Editing a nanobody against excinuclease ABC subunit C

The target, from Roseivirga and possibly a single domain of the protein: MAYGGSVYILTNKNKTTLYTGVTSDLGARLRQHRNKAFPNSFTARYNLTVLVYMEHFSSIEEAIQREKAIKAKTRANKEKLIDSVNPNWDDLANEVLNW

The starting nanobody: QVQLVESGGGLVQPGGSLRLSCAASGSDYITLSSGWYRQAPGKQRELVAHITSGGRTNYADSVKGRFTISRDNAKNTVYLQMNSLKPEDTAVYYCNERVLQRVPGTSRYVLVPPSWGQGTQVTVSS

Folding the sequences together gives this model.
């Protein structure tokens, strides 16, 4: 696992709902989302398991600041961010689950 | 930026073997995954084999048991060992990598569009 922190965006299978999060361990966090470790959470209620975007930072504090910036974006601007690097909205989760 | 060069293609008889190589060069990136894709004339590019940086592999059903993907991290090279080749394996084979690229002057690594090589032709004569 890479040291520091990651900012990520999840969506559901239909790509109608976006969730922005931050974590020090993206692989573990994605397993928690998929296993619905927190069944009353927003991500569990809306089945947000598809990873469509990520950034990584050498410090968790930088990742937290970036998370706040991304959360403040409109839906359209979050889509532009995703589209710039993942235009097909491929699920990136399998690439990071054992990272 | 990551640059990829494929090699090892050629003409082989059915039942034969080939080993493709994908050499990566560049700096200041973290590899998430690598893959081999193929494109036959008139068809869409399709996934053949995929390997994550942690070593987890996945294969198209049509190649399972015949093809093996592997990575030599010391050489920044991804291989595709192709055994028991069939005429339907004839295609241009492309490698790609999904990476996090460092933003210069920062500690920030961001996704970039996947890097692709130029391709290597594999022809299985029938």
């Amino acid at each position: 696992m890479a040291y520091g922190g990651s900012v990520y965006i999840l969506t559901n299978k239909n790509k109608t709902t976006l969730y922005t999060g931050v974590t020090s361990d993206l692989g573990a966090r994605l397993r928690q989302h998929r296993n619905k470790a927190f069944p009353n959470s927003f991500t569990a209620r809306y089945n947000l398991t598809v990873l469509v975007y990520m950034e990584h930072f050498s410090s968790i504090e930088e990742a937290i600041q970036r998370e706040k910036a991304i959360k403040a974006k409109t839906r359209a601007n979050k889509e532009k961010l995703i589209d710039s690097v993942n235009p097909n909205w491929d699920d990136l989760a399998n690439e990071v689950l054992n990272w | 930026q990551v640059q990829l060069v494929e090699s090892g293609g050629g003409l082989v008889q059915p039942g034969g073997s080939l080993r493709l190589s994908c050499a990566a060069s560049g700096s200041d990136y973290i590899t998430l995954s690598s893959g081999w894709y193929r494109q036959a004339p008139g068809k869409q590019r399709e996934l053949v084999a995929h390997i994550t940086s942690g070593g987890r592999t996945n294969y198209a059903d049509s190649v399972k048991g015949r093809f093996t993907i592997s990575r030599d991290n010391a050489k920044n090279t991804v291989y595709l060992q192709m055994n028991s080749l069939k005429p339907e394996d004839t295609a241009v084979y492309y490698c790609n990598e999904r990476v996090l690229q460092r933003v210069p002057g920062t500690s920030r690594y961001v996704l970039v569009p996947p890097s692709w090589g130029q391709g290597t032709q594999v022809t299985v004569s029938s």

The binder's CDR3 lies along the target strand running from V52 to F57 and reaches nearby E62, V85 and L92, while CDR1 meets the target's E95 and W99. Residues are numbered sequentially along each chain, without an antibody numbering scheme. All structures and outcomes here are computed, so experiments might tell a different story. Each mutant is compared with the baseline, the best design up to that point.

Is the S107->N mutant predicted to hold onto the target as well as before? Yes, about as well, and the baseline stays. This CDR3 serine hydrogen-bonds to the target's S58 and E62. Asparagine keeps only the E62 bond, while binder R108 gains contact with target E55, so the changes may offset each other.

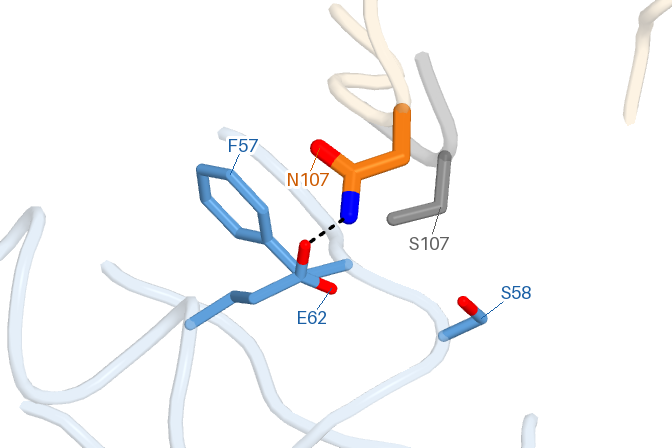
S107->N beside target F57, S58 and E62, with the old side chain gray, the new one orange and target residues blue. Dashes in these pictures mark polar contacts in a single prediction; the text follows the consensus of the predictions, so the two can differ.

Does R108->I improve predicted binding over the baseline? No, it declines. In CDR3, the arginine forms a salt bridge with target E55 and rests against F57, though it also sits near the positive R66. The mutant cannot be placed reliably on the target, perhaps because isoleucine offers E55 no polar partner.

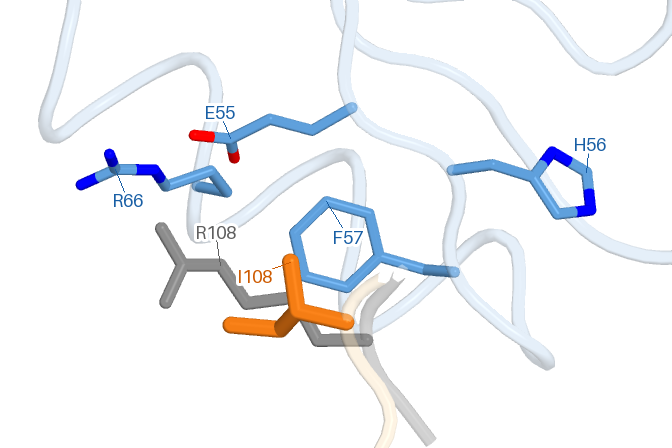
R108->I with target E55, H56, F57 and R66.

Should R108->Y be a priority when choosing binders to make? No, predicted binding falls. Tyrosine could in principle lie against target F57, but it gives up the salt bridge to E55. No dependable binding arrangement emerges, so the lost charge pair is only a possible cause.

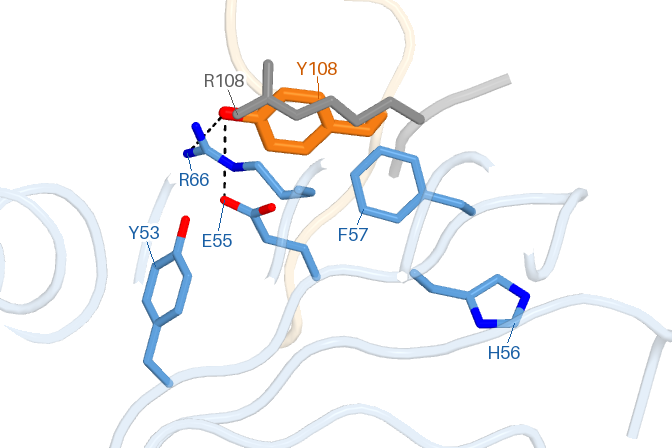
R108->Y with target Y53, E55, H56, F57 and R66.

Does V110->D push the predicted affinity up or down? Down. This CDR3 valine sits against target E55, and with aspartate the binder's placement becomes uncertain. Repulsion between neighboring acids is a plausible reason.

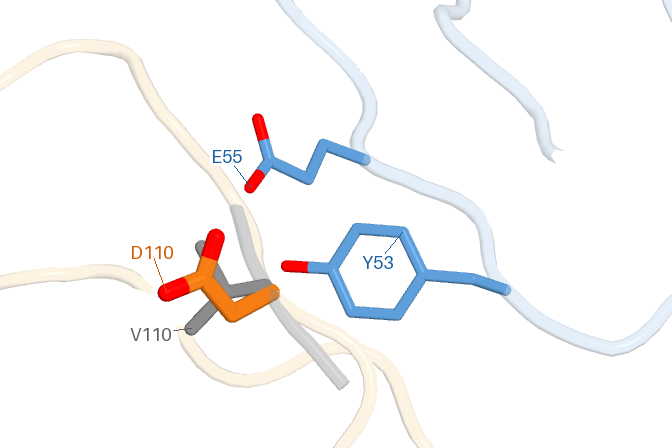
V110->D with target Y53 and E55.

Is R108->W expected to make a weaker binder? Not weaker, just about equivalent, so arginine stays. Tryptophan replaces the salt bridge with a hydrogen bond to target E55 and lies against E55 and F57. Binder S107 loses its bond to target S58, and binder V110 loses touch with E55. A positive charge thus seems dispensable if both target residues stay engaged, though the contacts do not explain why tyrosine cannot manage this.

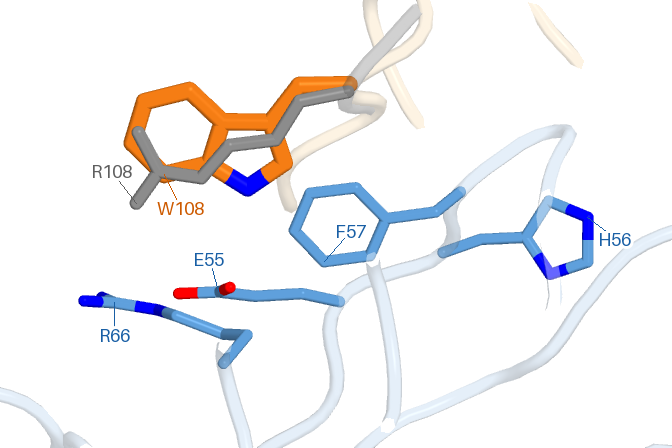
R108->W with target E55, H56, F57 and R66.

Where does I30->L stand against the baseline in predicted binding? About level, and it is not kept. Either side chain at this CDR1 position leans on target W99, whose broad ring apparently accepts both hydrophobic shapes.

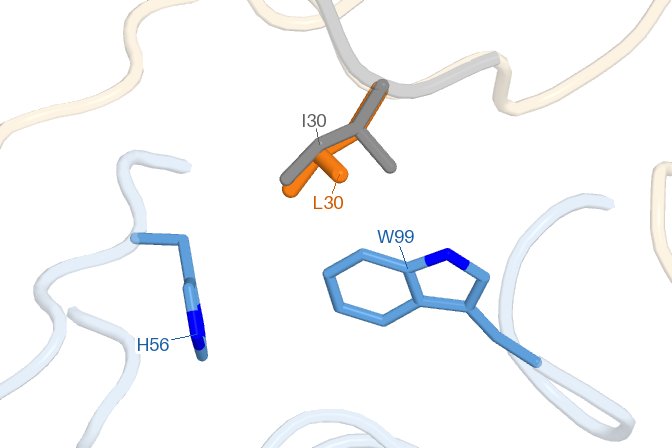
I30->L with target H56 and W99.

Is the Y109->H mutant predicted to hold on as well as before? Yes, and even better, so it becomes the baseline. Like tyrosine, histidine at this CDR3 position rests against target H56 and shares a backbone hydrogen bond with it. The gains lie elsewhere: binder L32 meets target E95 and V96, and binder S107 bonds to the backbone of target S58. The smaller ring may let the loops settle more closely.

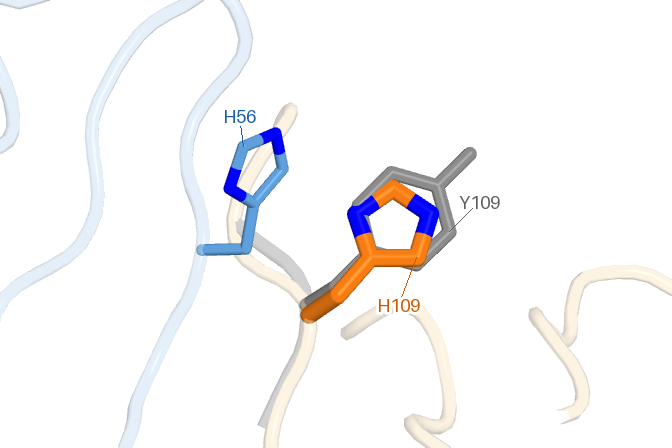
Y109->H with target H56.

With H109 in place, does R108->Y improve predicted binding? No, it declines sharply. Arginine's salt bridge to target E55 and its contact with F57 are given up, and again the mutant has no trustworthy placement. Changing the neighboring residue does not make tyrosine suitable.

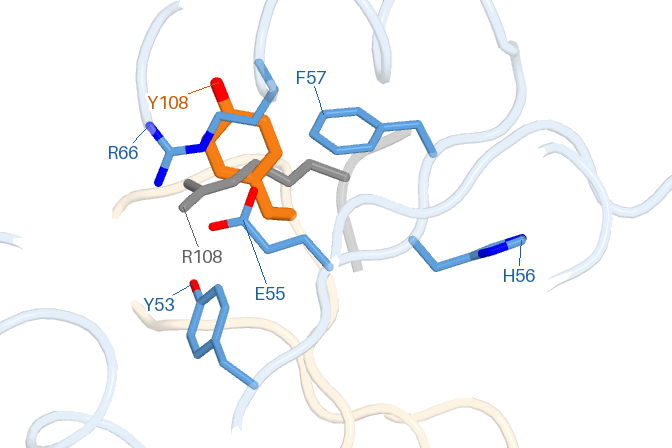
R108->Y in the H109 design, with target Y53, E55, H56, F57 and R66.

Does S53->T deserve priority? Not particularly: predicted binding is about unchanged, and serine stays. This CDR2 serine only grazes target W99, and threonine makes no lasting contact, although binder T52 gains one with target E95. The position seems too peripheral for an added methyl group to matter.

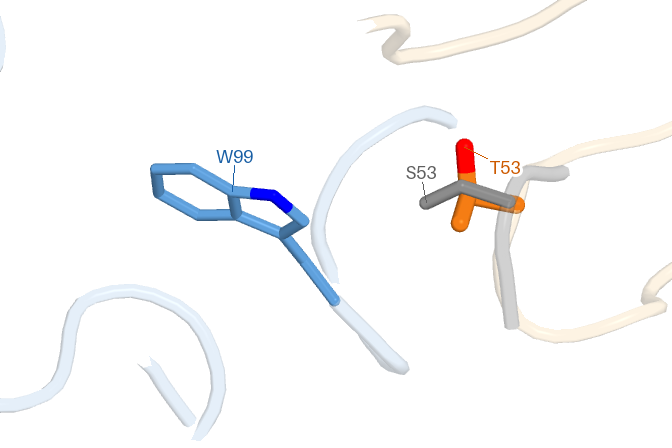
S53->T with target W99.

Which way does L111->K move the predicted affinity? Far down. This CDR3 leucine nestles among the target's hydrophobic M54, V85 and L92. With lysine the complex cannot be modelled convincingly, probably because a charge is costly to bury in that patch.

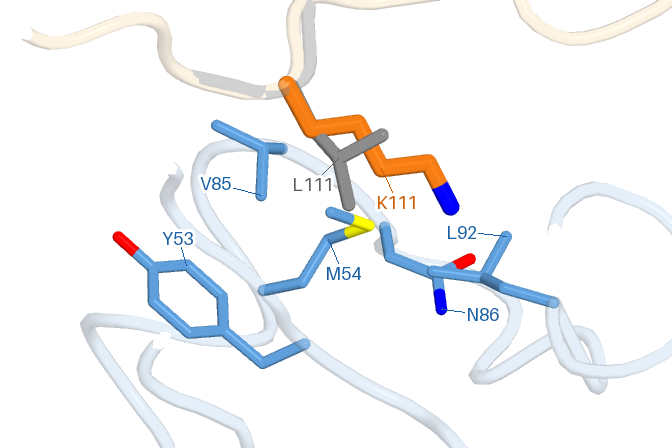
L111->K, laid onto the earlier design's pose, with target Y53, M54, V85, N86 and L92.

Is P113->R expected to weaken the binder? No, it strengthens it and joins the baseline. The CDR3 proline has no consistent contact with the target. Arginine hydrogen-bonds to the backbone of target D83 and S84 and lies along V85 and P87. Backbone carbonyls near a helix end suit a positive hydrogen-bond donor, which may explain the gain. Binder R98 also acquires a salt bridge to target D90, and binder H50 and T52 reach target E95. Meanwhile, binder L32 eases away from target E95 and V96, and R98 no longer lies snugly against E95.

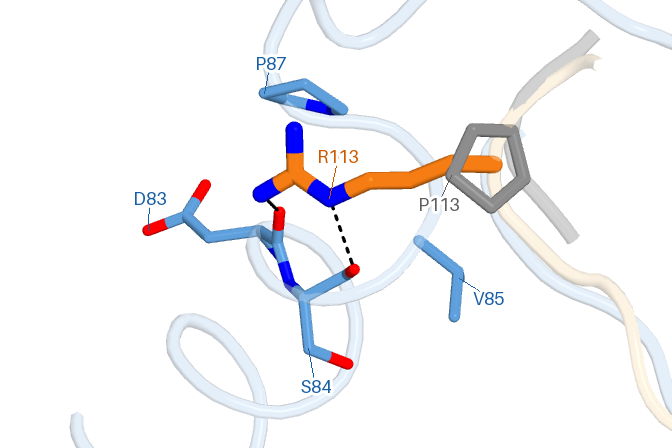
P113->R with target D83, S84, V85 and P87.

How does R98->H compare with the baseline in predicted binding? It is far behind. This CDR3 arginine forms salt bridges with target D90 and E95 and touches L92. Histidine, shorter and mostly neutral, only hydrogen-bonds to and rests against E95, so reach and charge both appear important. Binder I30, T52 and S107 also lose contacts with target W99, E95 and the S58 backbone, respectively.

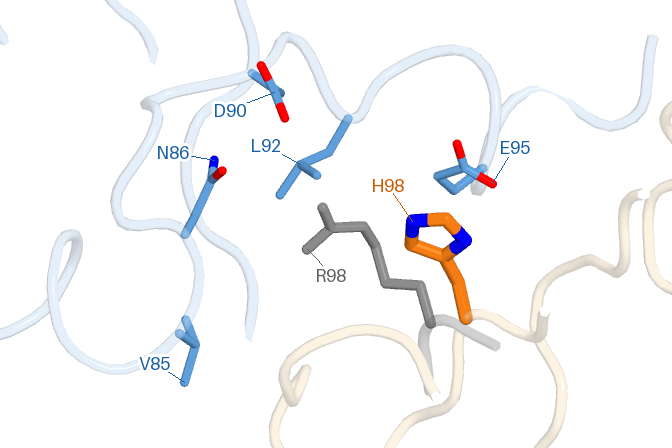
R98->H with target V85, N86, D90, L92 and E95.

Is the L111->Q mutant predicted to keep its hold on the target? It holds on less well. Glutamine keeps leucine's contacts with target V85 and L92, adds Y53 and M54, and hydrogen-bonds to the M54 backbone, while binder R113 loses its bond to target D83. Despite the added contacts, a polar group seems a poor match for this greasy patch, as with lysine.

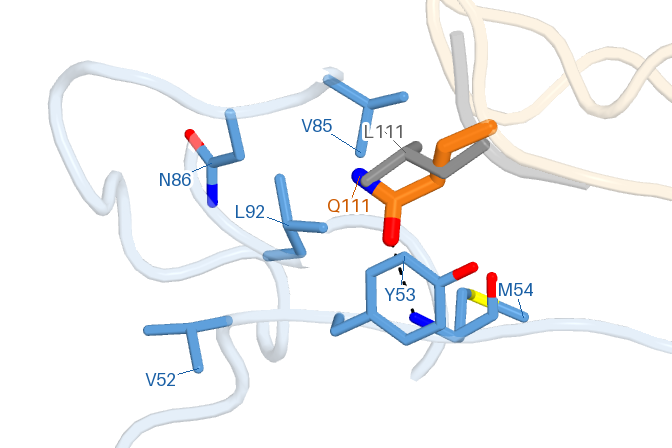
L111->Q with target V52, Y53, M54, V85, N86 and L92.

Does L32->F bring an improvement in predicted binding? No, it brings a decline. The CDR1 leucine now only brushes target M54, E95, V96 and W99, whereas phenylalanine presses against E95, V96 and W99. Binder T52 and R56 gain contact with target N98, and binder R108 with target E55. However, binder I30 loses target W99, and binder S33 and H50 lose their close fit against target E95. The bulkier ring may displace its neighbors.

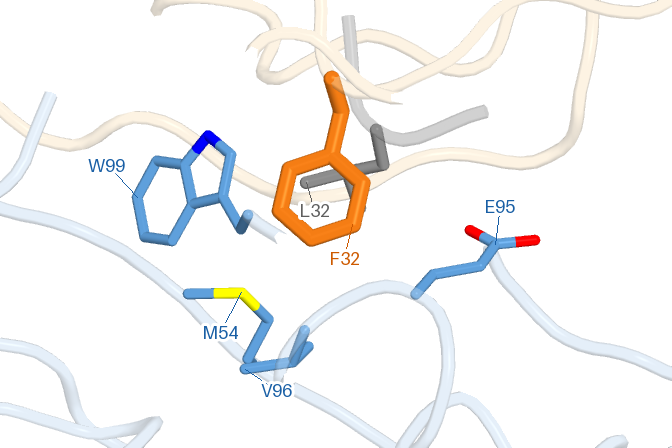
L32->F with target M54, E95, V96 and W99.

Should V112->Q be prioritized? Yes, predicted binding rises, and the edit is carried forward. At this CDR3 position, valine and glutamine both merely skim target V85, so direct contact does not explain the gain. The loop may sit better: binder R98 bonds to the target's V85 backbone, binder H109 gains contact with target H56, and binder L111 with target M54, though binder H50 loses target E95.

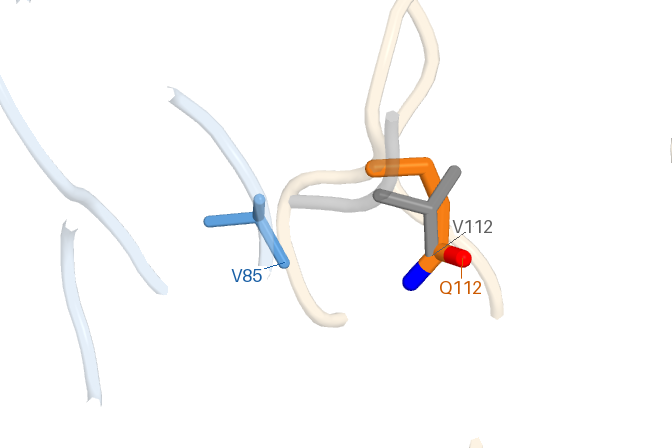
V112->Q with target V85.

Does P114->E send the predicted affinity up or down? Neither, it seems, and proline stays. This CDR3 proline has no regular target partner, while glutamate brings a negative charge near target D90. Binder R98 and R113 both lose hydrogen bonds to the target's V85 backbone. These changes look unfavorable, and the contacts do not explain why they cost so little.

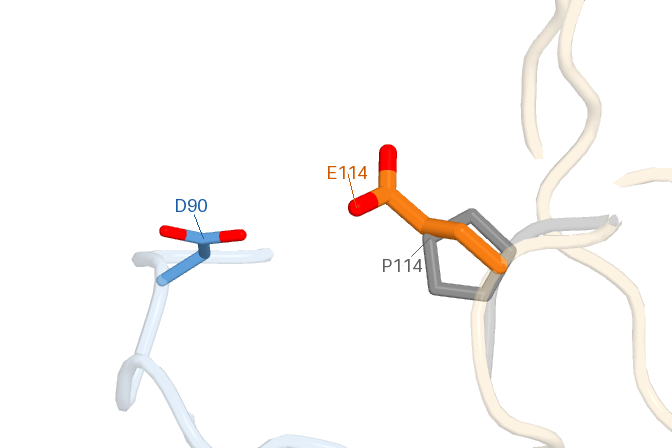
P114->E with target D90.

The best design combines Y109->H, V112->Q and P113->R. It is predicted to bind far better than the start, with a confidently modelled interface.

Its sequence: QVQLVESGGGLVQPGGSLRLSCAASGSDYITLSSGWYRQAPGKQRELVAHITSGGRTNYADSVKGRFTISRDNAKNTVYLQMNSLKPEDTAVYYCNERVLQRVPGTSRHVLQRPSWGQGTQVTVSS

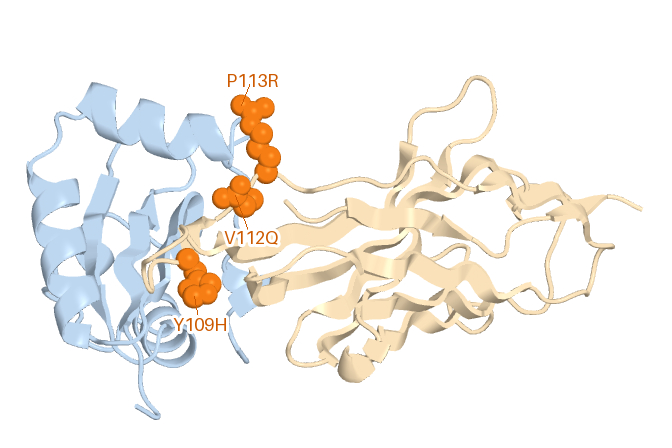
The final complex, with the target pale blue, the binder pale orange and side chains that differ from the start as orange spheres.

The predictions favor a binder whose CDR3 pairs backbone to backbone with the target's M54, H56 and V85. Binder position 111 wants a hydrophobic side chain such as leucine for the patch around target M54, V85 and L92. Arginine suits position 98, near the target's acidic D90 and E95, and position 113, by the backbone of target D83 and S84. Position 108 needs to engage target E55 and F57, as arginine or tryptophan does. Histidine is preferred to tyrosine at 109 and glutamine to valine at 112, apparently for indirect reasons. Binder S107 and S33 supply hydrogen bonds to target E62 and E95, while aliphatic side chains at binder positions 30, 32 and 100 cover target W99.

The same predictions argue against lysine or glutamine at binder position 111, aspartate at 110, histidine at 98, isoleucine or tyrosine at 108, and phenylalanine at 32. Added contacts alone are a poor guide, since their chemistry and their effect on neighboring residues appear to matter as well.